This site on the META domain-containing protein from Paracoccaceae posed a mixed chemical problem: a binder had to cover a patch of mostly small nonpolar side chains while accommodating both acidic groups and arginines. Every structure and binding effect described here was computed, not measured.

Target sequence: MRAVAVAVLLSLAGCTGAGAGPEGDWRVVELDGTAIAPADGVTLALADGQATGRSGCNRFTGGYALGSGFTFGPLAATRMACFGRAAELETLFNRVTGQVDGWRREDAALVLMAGARPVLRAVPAESR

Starting nanobody: EVQLVESGGGLVQAGGSLRLSCVASGITIRNALMAWYRQPPGNERDWVATIYRSVEVYADSVKGRFTVSRDNAKNTLYLQMNSLEPEDTATYYCWDDGTDIWGQGTLVTVSS

Numbering runs sequentially along each chain, without an antibody scheme. Target residues are labelled as such, and all others belong to the binder.

At the start, CDR2 residues Y52, V55 and V57 covered target V29, A35, A108, V123 and P124. Framework W47 lay along target A35 to P38, and W95 also met that proline. Salt bridges joined R53 to target D107, and D97 to target R27 and R128. Each mutant was made from the baseline, meaning the best design so far.

## Mutant 1: position 33

Under L to V at position 33, predicted affinity moved upward. In CDR1, L33 had only grazed target R27, P38 and V123, whereas V33 sat against target V123. S54 also gained a backbone hydrogen bond with target D107, so the shorter side chain may have let the surfaces settle closer. This became the baseline.

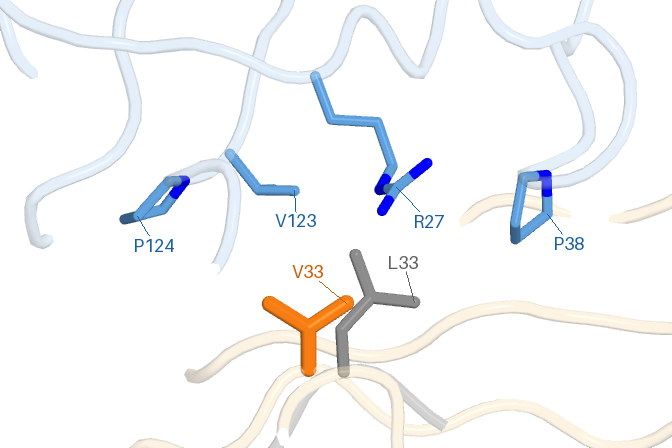
L to V at position 33 near target R27, P38, V123 and P124, with the old side chain gray, the new one orange and the target blue. Dashes in these pictures mark polar contacts in a single prediction; the text counts only contacts that most of the models share.

## Mutant 2: position 53

The binder with R to Y at position 53 was expected to bind far less avidly than the baseline. R53 had touched target D107 and A108, pairing with the aspartate, while Y53 merely brushed target E126. The binder shifted, separating V33 from target V123 and Y52 from target A108 and P124. New contacts, including a salt bridge from D96 to target R128, evidently did not compensate.

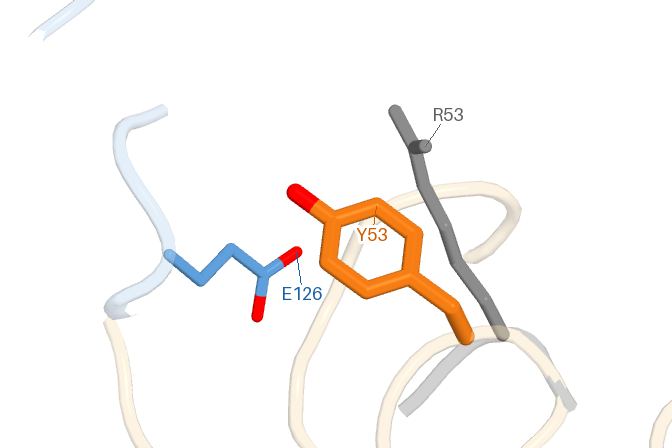
R to Y at position 53 near target E126, with the old binder overlaid on the new pose.

## Mutant 3: positions 52, 53, 54 and 98

After Y to H at position 52, R to K at 53, S to R at 54 and G to P at 98, the model showed a large loss in affinity relative to the baseline. No reliable complex emerged. Three CDR2 residues that had engaged target D107 to A109 changed together, and proline may have constrained CDR3, so no single cause could be assigned.

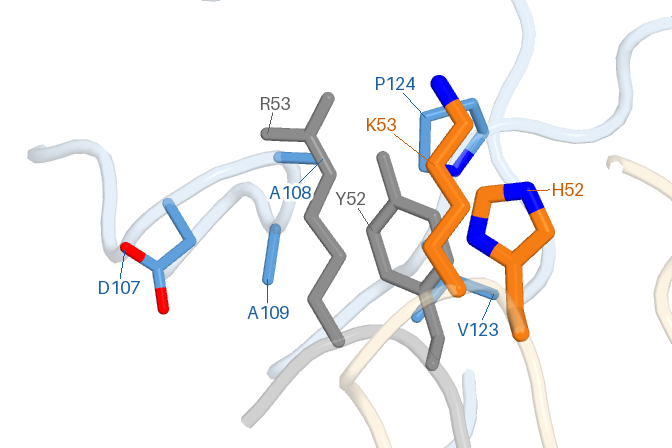
Y to H at position 52 and R to K at 53, near target D107 to A109, V123 and P124.

## Mutant 4: position 57

The binder with V to A at position 57 badly underperformed the baseline in predicted binding. V57 had rested against target V29 and A35, and the mutant could not be placed with confidence. Alanine's lone methyl was probably too short to cover that nonpolar spot.

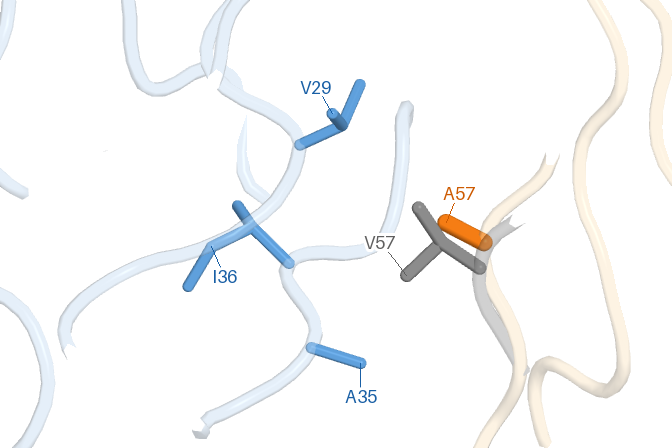
V to A at position 57 beside target V29, A35 and I36.

## Mutant 5: position 52

Per the model, binding after Y to E at position 52 fell far below the baseline. The ring had covered target A108, A109, V123 and P124, and no dependable pose remained. Glutamate probably offered too little nonpolar surface, along with a charge that was costly to bury.

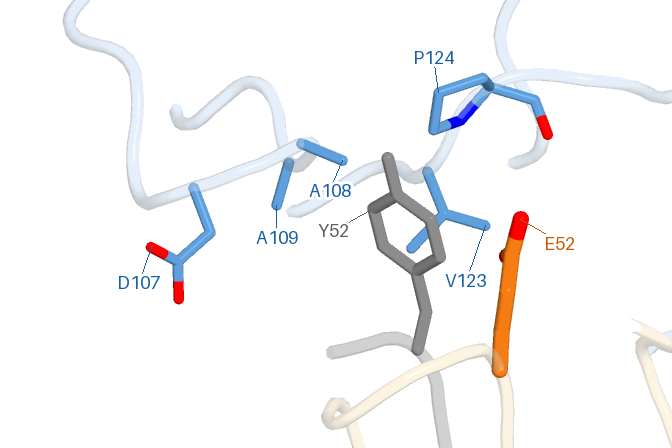
Y to E at position 52 among target D107 to A109, V123 and P124.

## Mutant 6: positions 54, 58, 97 and 100

Under S to N at position 54, Y to R at 58, D to Y at 97 and D to G at 100, computed affinity dropped steeply, and the binding mode became uncertain. S54 had hydrogen bonded to target D107, while Y58 and D100 had been marginal. Removing two CDR3 carboxylates near the target's arginines plausibly hurt, although neither change was isolated.

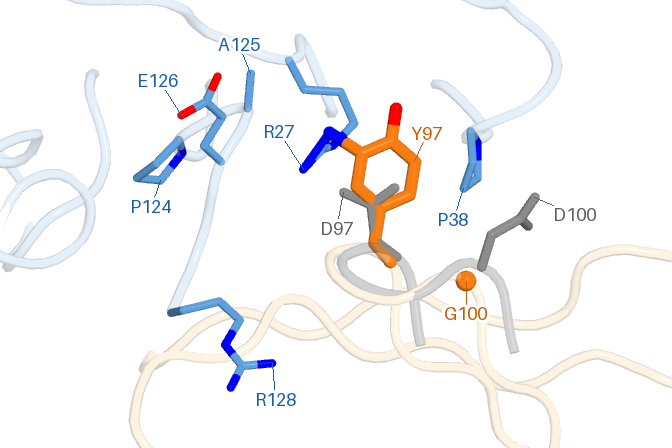
D to Y at position 97 and D to G at 100, near target R27, E126 and R128.

## Mutant 7: position 52

With Y to I at position 52, the binder was predicted to bind much less avidly than the baseline. It had no convincing pose. Hydrophobicity alone seemed insufficient, perhaps because a branched side chain could not span target A108, A109, V123 and P124 as a flat ring had.

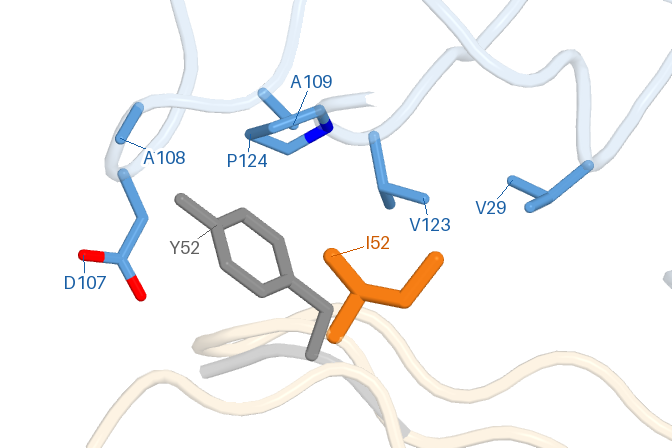
Y to I at position 52, overlaid on the earlier pose near target A108, A109, V123 and P124.

## Mutant 8: positions 52, 97, 98 and 100

After Y to I at position 52, D to H at 97, G to A at 98 and D to E at 100, the binder showed a heavy loss in predicted affinity and no reliable placement. Isoleucine at 52 had already been damaging alone, and this mutant also removed the charge that had paired with target R27 and R128.

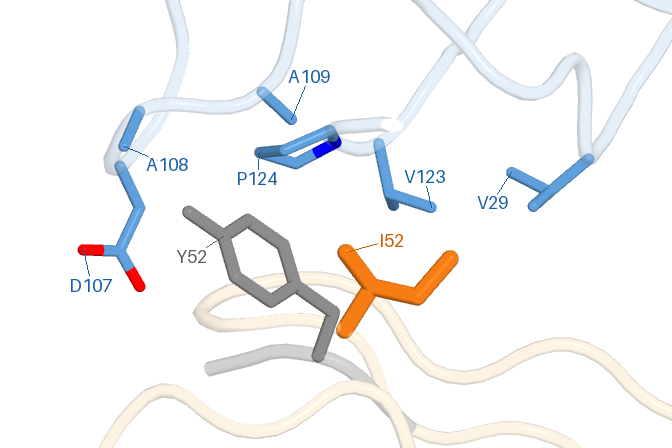
This mutant's Y to I at position 52, superimposed on the earlier pose near target A108, A109, V123 and P124.

## Mutant 9: positions 50, 53, 98 and 99

The binder with T to H at position 50, R to F at 53, G to T at 98 and T to S at 99 fell far short of the baseline in modelled binding. Of the replaced residues, only R53 had made substantial contacts, with target D107 and A108. Without a trustworthy pose, their possible loss could not be distinguished from crowding at 50 or 98.

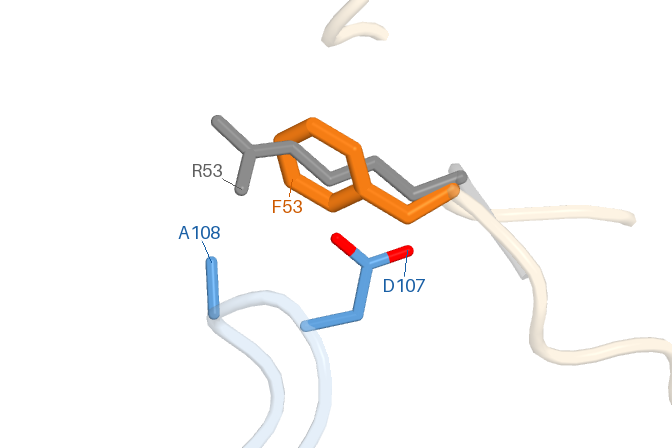
R to F at position 53, overlaid on the earlier pose beside target D107 and A108.

## Mutant 10: position 53

In the model, R to G at position 53 moved binding sharply downward from the baseline. Glycine lost the salt bridge and hardly reached target D107. S54 also loosened against that aspartate, and W95 left target P38, suggesting that the arginine had helped seat the wider interface.

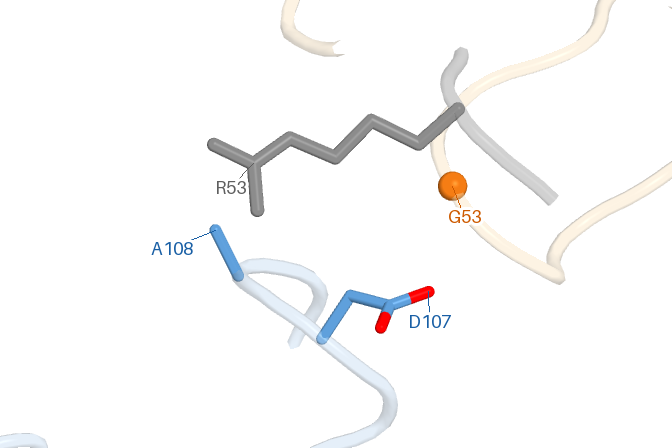
R to G at position 53 beside target D107 and A108.

## Mutant 11: position 56

Under E to I at position 56, predicted affinity rose. Neither side chain at this CDR2 position touched the target consistently, so the contacts did not explain the gain. The mutation joined V33 in the new baseline.

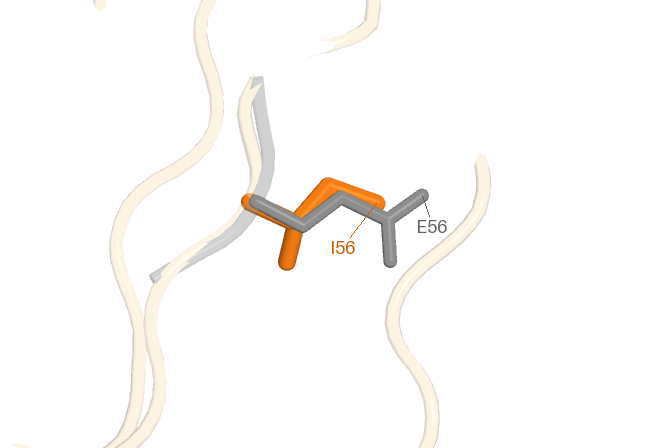
E to I at position 56, with no target residue close enough to draw.

## Mutant 12: positions 33, 52, 57 and 98

The binder with V to Y at position 33, Y to T at 52, V to W at 57 and G to Q at 98 was expected to bind far less avidly than the baseline. Its placement was unresolved. The valines facing target V123 and V29 became bulky aromatics while the ring at 52 disappeared, which together probably spoiled the fit.

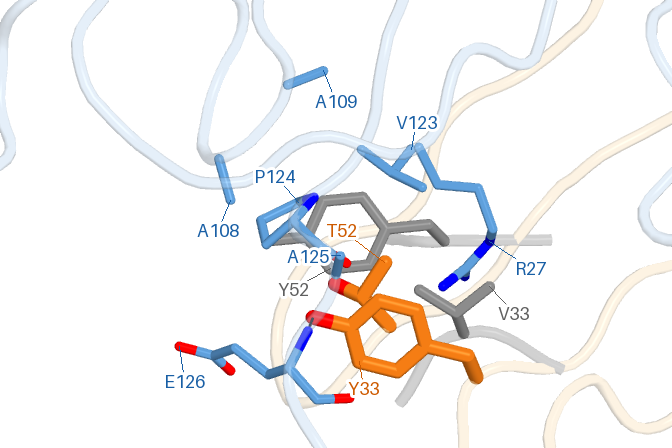
Y to T at position 52 and V to Y at 33, near target R27, A108, V123 and P124.

## Mutant 13: positions 52, 53, 54 and 98

After Y to L at position 52, R to L at 53, S to I at 54 and G to E at 98, the model showed a large affinity loss and no credible complex. The new aliphatic stretch offered no ring for the nonpolar patch and no polar side chain for target D107, either of which could have mattered.

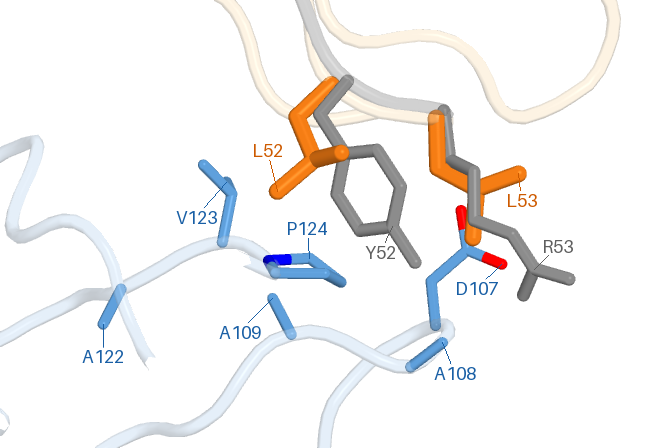
Y to L at position 52 and R to L at 53, overlaid on the earlier pose near target D107, A108 and V123.

## Mutant 14: positions 52, 54, 55 and 97

The binder with Y to F at position 52, S to E at 54, V to I at 55 and D to E at 97 greatly underperformed the baseline in predicted binding. F52 kept the tyrosine's partners, and I55 settled against target A109 and R121. However, E54 lost the hydrogen bonds to target D107, E97 bridged to target R27 but not target R128, and R53 left target A108. The polar losses seemed the likelier cause, though none was isolated.

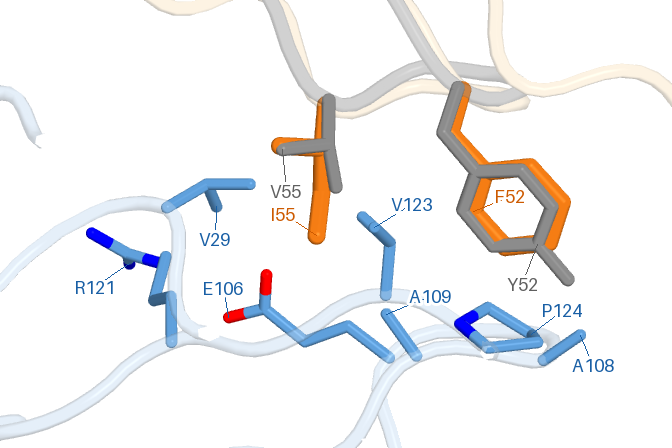
Y to F at position 52 and V to I at 55, near target A108, A109, R121 and V123.

## Mutant 15: positions 52, 55, 97 and 98

Per the model, binding after Y to T at position 52, V to I at 55, D to H at 97 and G to E at 98 dropped far below the baseline. No firm pose emerged, possibly because both the ring over target V123 and P124 and the aspartate serving target R27 and R128 were gone.

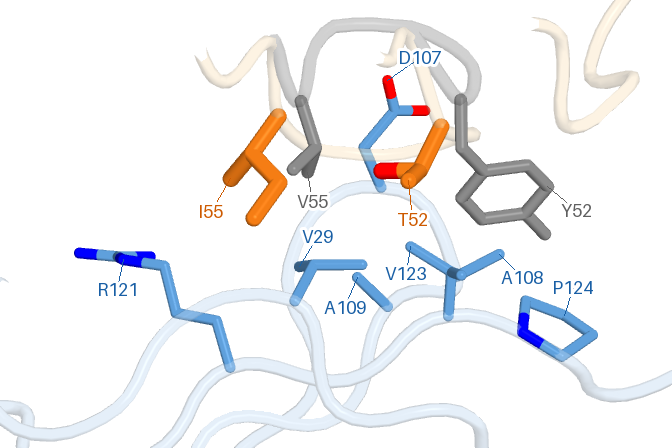
Y to T at position 52 and V to I at 55, overlaid on the earlier pose near target A109, R121, V123 and P124.

## Mutant 16: position 53

Under R to Y at position 53, now with I56 present, computed affinity again fell steeply. Y53 left target D107 and A108 and only skimmed target E126 and S127. As the binder shifted, V33 lost target V123, and Y52 traded target A108 and A109 for target V29.

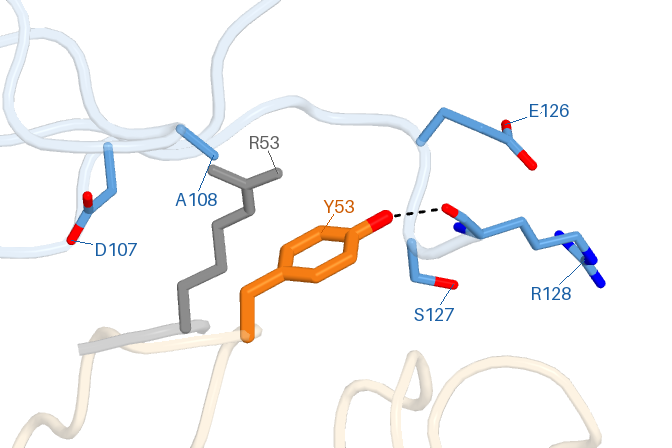
R to Y at position 53 with target D107, A108 and E126 to R128.

## Mutant 17: position 99

The binder with T to S at position 99 was predicted to bind about as avidly as the baseline. Neither small hydroxyl side chain made lasting target contact from this CDR3 position, consistent with a neutral swap. The baseline kept T99.

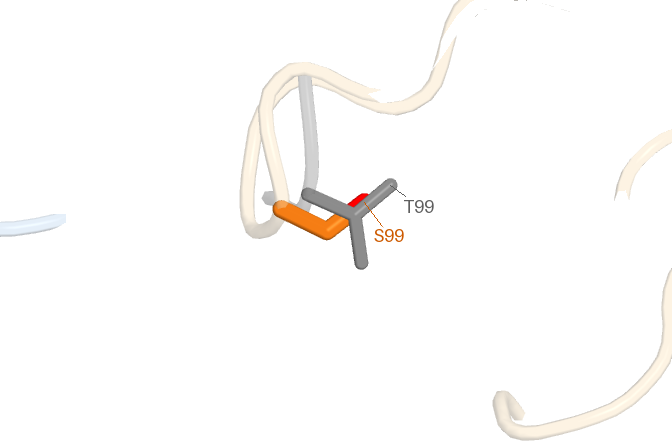
T to S at position 99, with no target residue near enough to show.

## Mutant 18: position 97

After D to F at position 97, the binder showed a large predicted loss in affinity and could not be positioned reliably. D97 had made salt bridges to target R27 and R128, plus a backbone hydrogen bond with the latter. This single mutation suggested that a bulky neutral ring could not replace that compact carboxylate.

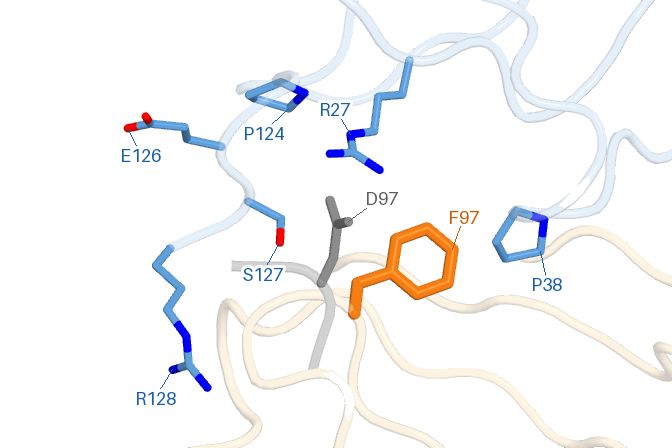
D to F at position 97 near target R27, E126 and R128.

## Mutant 19: positions 29, 52, 53 and 99

The binder with I to V at position 29, Y to F at 52, R to Y at 53 and T to S at 99 outbound the baseline in the model, and all four mutations were kept. F52 covered target A108, A109, V123 and P124, while Y53 now stayed against target D107 and A108 without a salt bridge. V57 gained contact with target E30, and S54 lost its backbone hydrogen bond with target D107. Binder residues 29 and 99 still had no persistent contacts.

Tyrosine at 53 had twice been costly alone, so its effect apparently depended on context. The neighbouring F52 may have helped accommodate it, but no mutant isolated that pair.

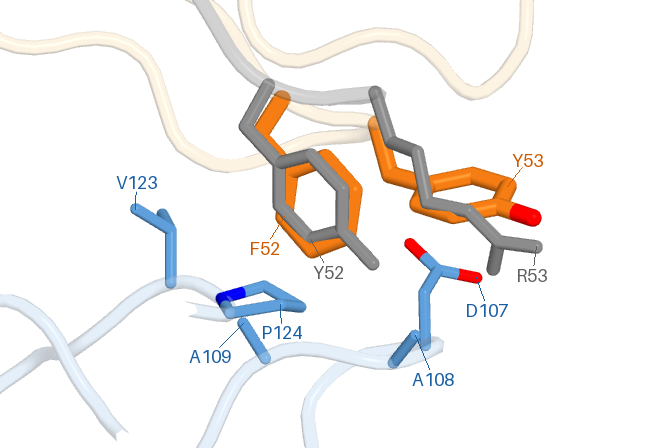
Y to F at position 52 and R to Y at 53, near target D107 to A109, V123 and P124.

## What the predictions favored

Mutant 19 was the best design, with a confidently modelled interface and far better predicted binding than the start. It carried V29, V33, F52, Y53, I56 and S99.

Final sequence: EVQLVESGGGLVQAGGSLRLSCVASGITVRNAVMAWYRQPPGNERDWVATIFYSVIVYADSVKGRFTVSRDNAKNTLYLQMNSLEPEDTATYYCWDDGSDIWGQGTLVTVSS

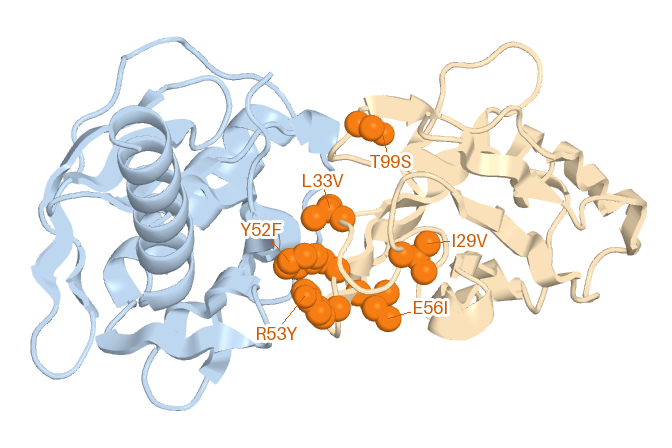
The final complex, with the target pale blue, the binder pale orange and side chains that differ from the start as orange spheres.

The predictions favored tyrosine or phenylalanine at 52 over target A108, A109, V123 and P124, and aspartate at 97 for target R27 and R128. Valine beat leucine at 33, facing target V123, and beat alanine at 57, facing target V29. W47 stayed against target A35, A37 and P38, but was never varied.

Beside target D107, the better designs kept a hydrogen-bonding serine at 54, although its replacements were tested only in combinations. Position 53 suited arginine, or tyrosine in the final combination. Isoleucine was preferred to glutamate at 56 without any clear contact explanation.

The changes to avoid, according to the predictions, were acidic or aliphatic side chains at 52, trimming 57, removing the carboxylate at 97, and swapping R53 for glycine or tyrosine on its own.